Our target was a ketopantoate reductase C-terminal domain-containing protein from an unclassified Streptomyces.

Its sequence: MWHKWVFIATTTTITCIAQGTIGDVAAVSGGKGFADAVLAEAAAVSGAAGHPLPDAAYVALQATVTQEGSPFAPSMYRDVLDVRPTEVEHVLASLARAAKRLDLSAPLLNAAVVRLRVHNQRVANASRPG

Our starting nanobody, numbered sequentially along the chain: QVQLVESGGGPVEAGGSLRLSCAASGRRIGDYTFAWFRQAPGKEREFLSVLRPGTGSASIADSVKGRFTMSRDPAKITVYLQMNGLKPEDTAVYYCAAGKPYEYSALYRPEKYDDWGQGTQVTVSS

Backbone model:
Amino acid sequence: MWHKWVFIATTTTITCIAQGTIGDVAAVSGGKGFADAVLAEAAAVSGAAGHPLPDAAYVALQATVTQEGSPFAPSMYRDVLDVRPTEVEHVLASLARAAKRLDLSAPLLNAAVVRLRVHNQRVANASRPG
Amino acid sequence: QVQLVESGGGPVEAGGSLRLSCAASGRRIGDYTFAWFRQAPGKEREFLSVLRPGTGSASIADSVKGRFTMSRDPAKITVYLQMNGLKPEDTAVYYCAAGKPYEYSALYRPEKYDDWGQGTQVTVSS
Repeated sequence: MWHKWVFIATTTTITCIAQGTIGDVAAVSGGKGFADAVLAEAAAVSGAAGHPLPDAAYVALQATVTQEGSPFAPSMYRDVLDVRPTEVEHVLASLARAAKRLDLSAPLLNAAVVRLRVHNQRVANASRPG
Repeated sequence: QVQLVESGGGPVEAGGSLRLSCAASGRRIGDYTFAWFRQAPGKEREFLSVLRPGTGSASIADSVKGRFTMSRDPAKITVYLQMNGLKPEDTAVYYCAAGKPYEYSALYRPEKYDDWGQGTQVTVSS
């Protein structure tokens, strides 16, 4: 359960901030370090919430989110590409709130939340009759 | 930044066991990676184990796998190194370190850790 949530939060944050697939991010200078930092934030929240990852699970997630050539684009990133509203409040904002409650630093998760809220506002404004 | 204090070292006979403790204090302890290193006289610091943020188990260096384990208490402010089957070649000063190395290869490198304890001596007699 929490392994999947850590994976989804991590991949969503990476792709939505960088506006590329996992592989696009892994291919640029600094991209793997960015992905590593996002995973560390999400994993810390999971651990503090009482759901620590086994080390092997962390290593496997790290390999996945830094995989060069990966075409992976999670559903929320695809929503951004299709100019559709995202489920940022359910998927990421809840995790960012948990980080604050648990006295953890989550600036990358928070940045993704802001980015996606701005996206949703722009989508909502563009669809209004005028 | 965290402050680290190691304890639990001392003399031990070959085949014996010791449990080292590292008390961590500071803000946002849950954000940090913790590692154990050791340094024998005349040698460079050797990586032993690392506990990543949000994990419940540690990566252990091959040289001590099966004999050493690393863990933390439920409050996540003390990390431990349990050492079993001790040998004279385990004689060293043992250090606890904390930092935020992001890259996989950085976890083993002492220069990537910002905060260090003073060390605790382990001496294994034959």

Every structure and binding outcome here was predicted by computer, and none was measured in an assay.

## Step 1: R28D

The R28D variant was expected to bind far more weakly than the starting design. In the binder's CDR1 loop, Arg28 had rested against the target's Asp103 and Ser105. With aspartate, no reliable complex emerged, probably because a short, negative side chain suits an acidic neighbour poorly.

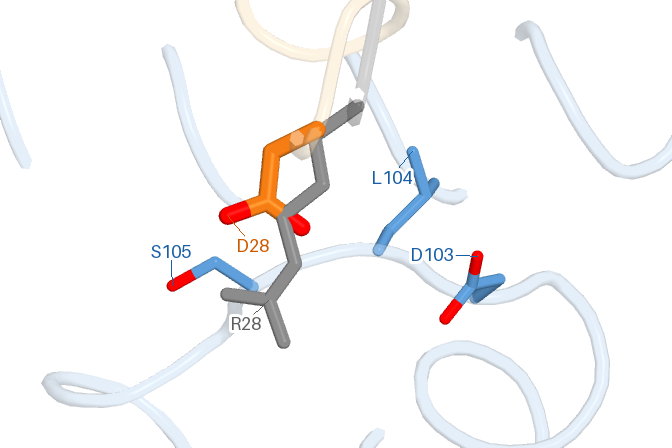
R28D beside the target's Asp103, Leu104 and Ser105, with the old side chain gray, the new one orange and target residues blue. Throughout, dashed lines are the polar contacts of just the one model drawn; some don't hold up in repeat predictions, and the text doesn't count them.

## Step 2: T55S

Applied to this binder, T55S was predicted to be highly detrimental to binding. Thr55, in CDR2, had leaned on the target's Tyr58. Serine kept the hydroxyl but lacked the methyl group, and the model could no longer place the binder confidently. That suggested the small nonpolar contact with the ring mattered.

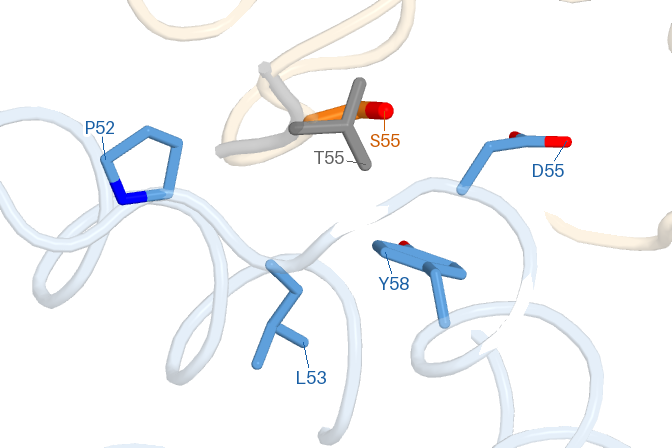
T55S with the target's Pro52, Leu53, Asp55 and Tyr58.

## Step 3: P53K

The P53K variant bound the target far worse in the model. Pro53, also in CDR2, had sat against Ala44 on a target helix, and lysine gave no convincing pose. A long, flexible side chain may have fitted poorly where a compact ring had both met the helix and constrained the loop.

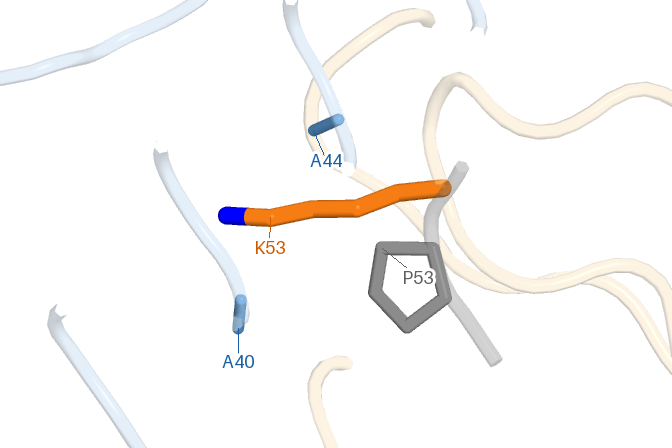
P53K near the target's Ala40 and Ala44.

## Step 4: S57G

With S57G, we had far weaker predicted binding than with the best design so far. Ser57 in CDR2 had formed a hydrogen bond to the backbone of the target's Asp55. Glycine has no side chain to offer such a bond, a likely reason why the docking became uncertain.

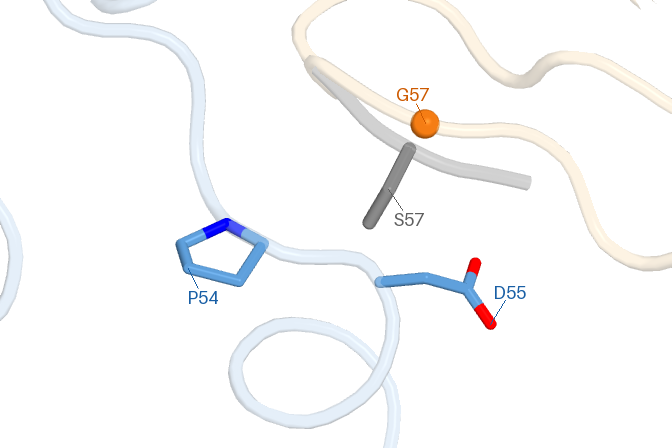
S57G next to the target's Pro54 and Asp55.

## Step 5: S57A

At the same position, S57A was also predicted to harm binding severely, leaving no dependable pose. Alanine is essentially serine without its hydroxyl, and it is less flexible than glycine. So the likelier explanation for both results was the lost hydrogen bond to the target's Asp55 backbone.

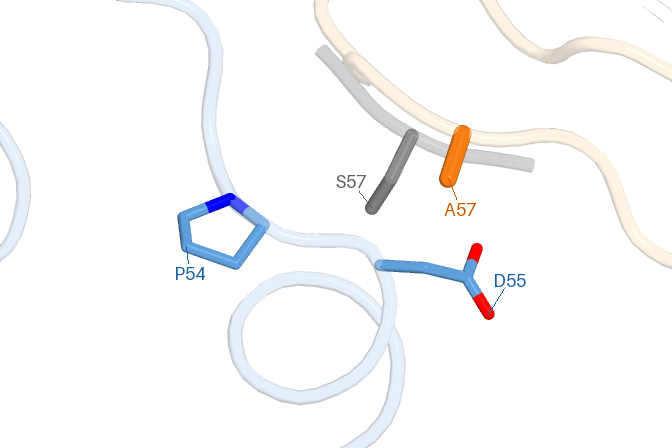
S57A alongside the target's Pro54 and Asp55.

## Step 6: A58Y

The A58Y variant was computed to bind far worse. Ala58 in CDR2 had only grazed the target's Asp55, yet tyrosine left the complex unresolved. So faint a contact did not explain this, though a bulky ring might have disturbed the binder's adjacent Ser57 and Ser59, both hydrogen-bonded to that aspartate.

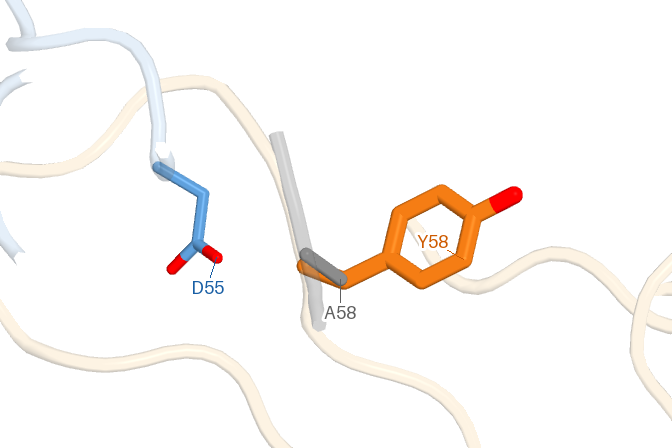
A58Y and the target's Asp55.

## Step 7: Y102S

The Y102S variant was expected to show much weaker binding than the best design so far. In CDR3, Tyr102 had lain across Asp36 and Ala37 of a target helix. Serine yielded no trustworthy pose, presumably because it could not cover the surface that the aromatic ring had.

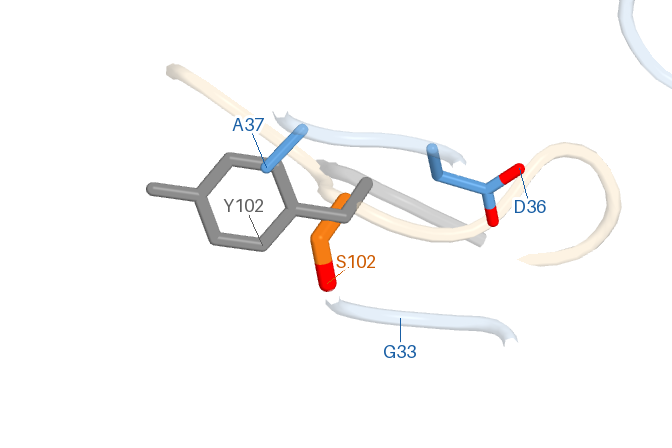
Y102S by the target's Gly33, Asp36 and Ala37.

## Step 8: P53L

Introducing P53L was predicted to be very damaging to binding. Leucine offered a nonpolar partner for the target's Ala44, but like lysine it produced no credible complex. Charge alone therefore seemed an insufficient explanation at this position, and proline's compact shape or backbone constraint looked more important.

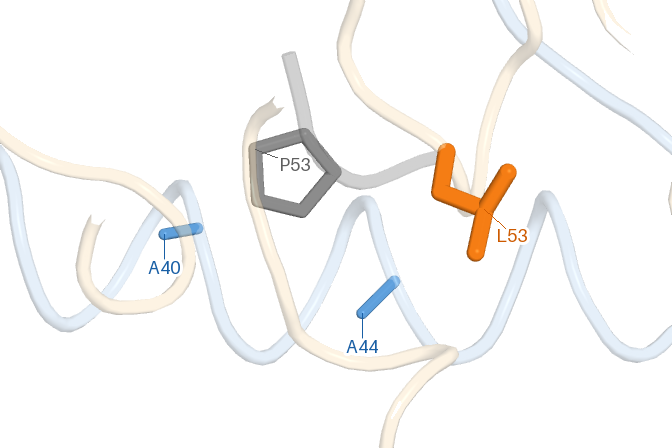
P53L, laid onto the earlier design's pose, with the target's Ala40 and Ala44.

## Step 9: E103A

The E103A variant was modelled to bind far better, and it became the best design so far. Glu103 in CDR3 had only brushed the target's Asp36, and alanine brushed Asp36 and Gln62. Elsewhere, the binder's Arg28 gained packing against the target's Leu104. Alanine contributed little contact itself, so the benefit plausibly came from removing a negative charge near Asp36.

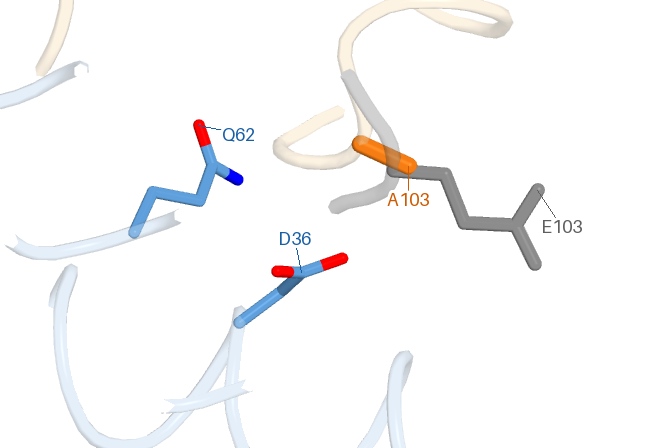
E103A near the target's Asp36 and Gln62.

## Step 10: S57K

Added on top of E103A, S57K gave far weaker expected binding, and the pose became uncertain. You might think lysine would welcome the target's acidic Asp55, but the binder's Ser57 had bonded to that residue's backbone. Together with glycine and alanine, this pointed to a need for a short hydrogen-bonding side chain.

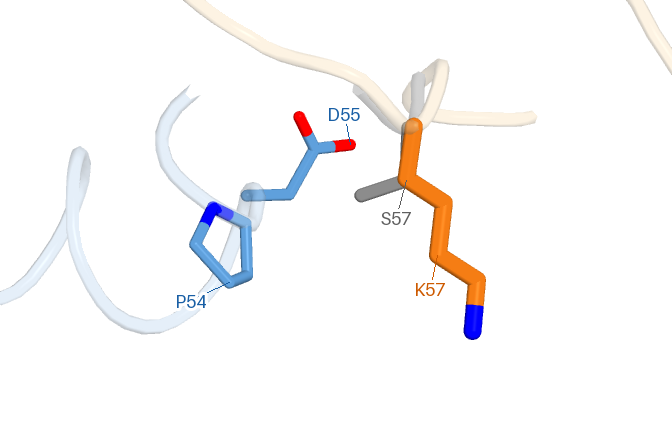
S57K beside the target's Pro54 and Asp55.

## Step 11: D31N

Applied to the E103A design, D31N was predicted to be highly beneficial for binding, and we carried both substitutions forward. In CDR1, asparagine did what aspartate had done, packing against the target's Leu104 and Ser105 and hydrogen-bonding to the Ser105 backbone. Those unchanged contacts did not explain the gain, but shedding a negative charge near the target's Asp103 may have helped.

CDR3 also rearranged. The binder's Tyr104 settled onto the target's Asp36, Ala37 and Ala40, while the binder's Tyr102 gave up its packing on Asp36 and Ala40 and its backbone hydrogen bond to the target's Gln62.

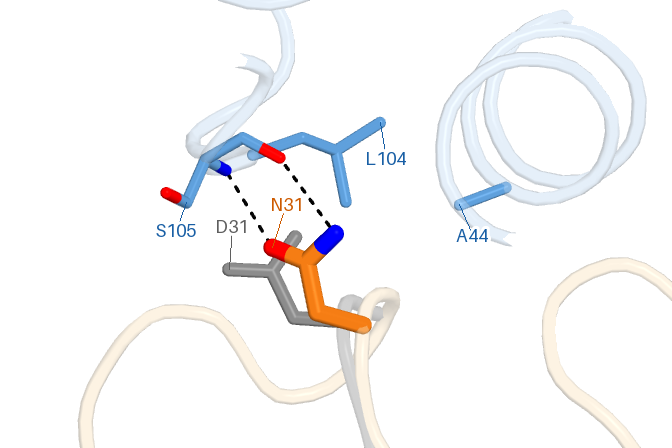
D31N with the target's Ala44, Leu104 and Ser105.

## Step 12: G54V

The G54V variant bound far worse in the prediction than the best design so far. Gly54 in CDR2 had made a backbone-to-backbone hydrogen bond with the target's Leu53. With valine, no well-defined complex remained. Its branched side chain probably crowded the nearby target helix or resisted a loop shape that glycine allowed.

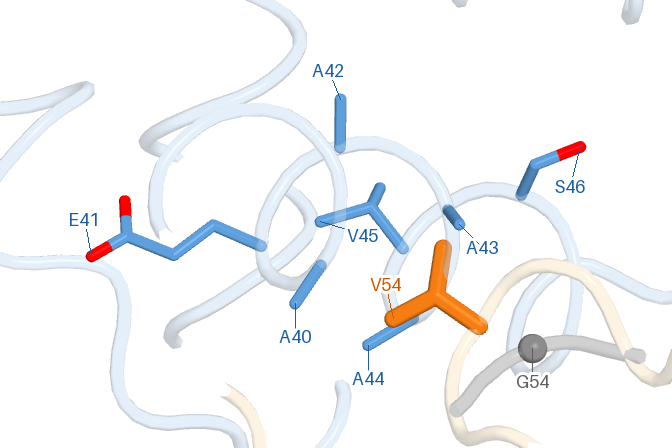
G54V, laid onto the earlier design's pose, with the target's Ala40 through Ser46.

## Step 13: A58L

The A58L variant was expected to bind more weakly than the best design so far. Leucine, like alanine, hardly met the target's Asp55. In CDR3, however, Tyr104 lost its packing on the target's Asp36, Ala37 and Ala40, while Tyr102 regained its earlier contacts with Asp36, Ala40 and Gln62. The local contacts did not explain that distant shift, but both larger residues tried here fared worse than alanine.

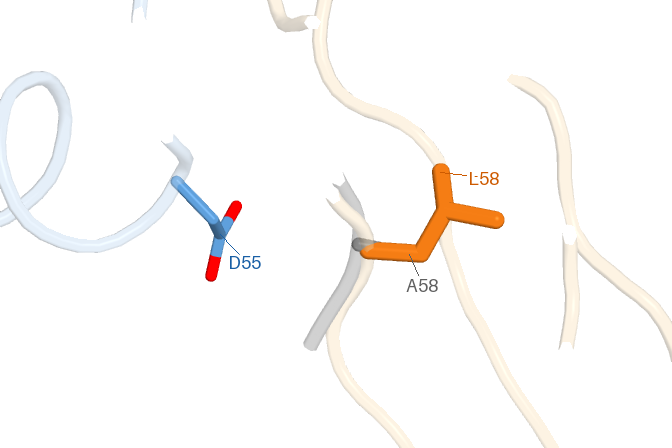
A58L next to the target's Asp55.

## Step 14: Y102R

In this binder, Y102R was predicted to be detrimental to binding. Tyr102 had packed against the target's Ala37, whereas arginine only skimmed Asp36, despite their opposite charges. The binder's Pro101 picked up contact with the target's Ala40, but the binder's Tyr104 lost its packing on that helix. As with serine, the result suggested that this surface preferred a broad ring.

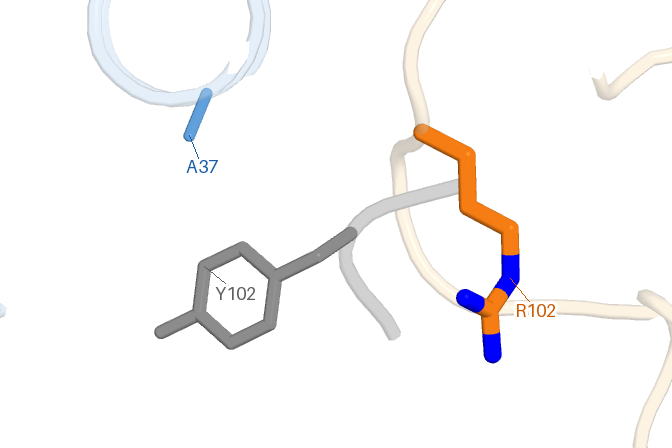
Y102R near the target's Ala37.

## Step 15: R28K

The R28K variant was computed to bind about as well as the best design so far, so we kept arginine. By now, Arg28 had a salt bridge and a backbone hydrogen bond to the target's Asp103, and it packed against Asp103, Leu104 and Ser105. Lysine lost the hydrogen bond and the Ser105 contact but retained the rest. Set beside the aspartate result, this suggested that a long, positive side chain was what counted.

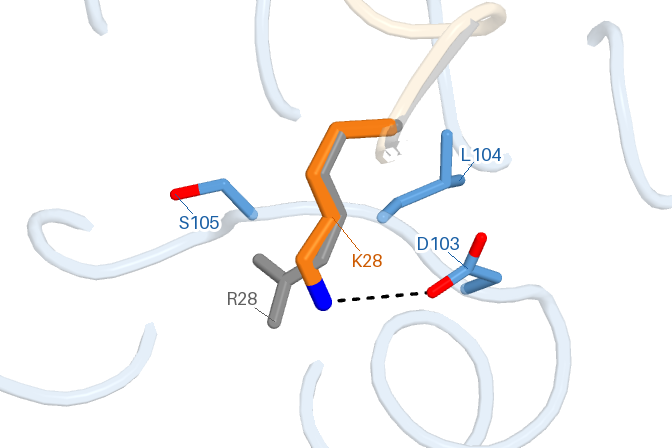
R28K with the target's Asp103, Leu104 and Ser105.

## What this target wants

The best design overall carried D31N/E103A, with a confidently modelled interface and far better predicted binding than the start.

Its sequence: QVQLVESGGGPVEAGGSLRLSCAASGRRIGNYTFAWFRQAPGKEREFLSVLRPGTGSASIADSVKGRFTMSRDPAKITVYLQMNGLKPEDTAVYYCAAGKPYAYSALYRPEKYDDWGQGTQVTVSS

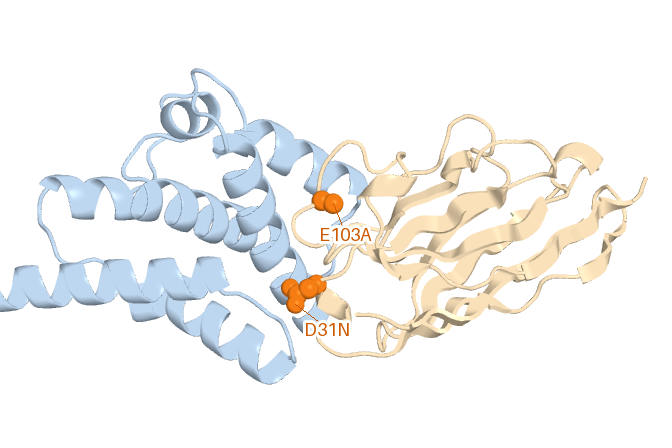
The final complex, with the target pale blue, the binder pale orange and the side chains that differ from the start as orange spheres.

So what did the predictions favor? In CDR1, they favored arginine or lysine at position 28, facing the target's Asp103, which also formed a salt bridge with the binder's Arg27. At position 31, they preferred neutral asparagine against the target's Leu104 and Ser105.

In CDR2, they favored compact residues: Pro53, Thr55 against the target's Tyr58, Ser57 for its hydrogen bond, and a small Ala58. The binder's Gly54 and Gly56 bonded backbone-to-backbone with the target's Leu53, while its Arg52 and Ser59 engaged the target's Asp55, though of these only Gly54 was varied.

In CDR3, they favored tyrosine at 102 and alanine over glutamate at 103, with the unvaried Tyr104 covering the target's Asp36, Ala37 and Ala40.

The things to avoid, according to the predictions, were acidic side chains at binder positions 28, 31 and 103, added bulk at 53, 54 and 58, and the loss of Thr55's methyl, Ser57's hydroxyl or Tyr102's ring.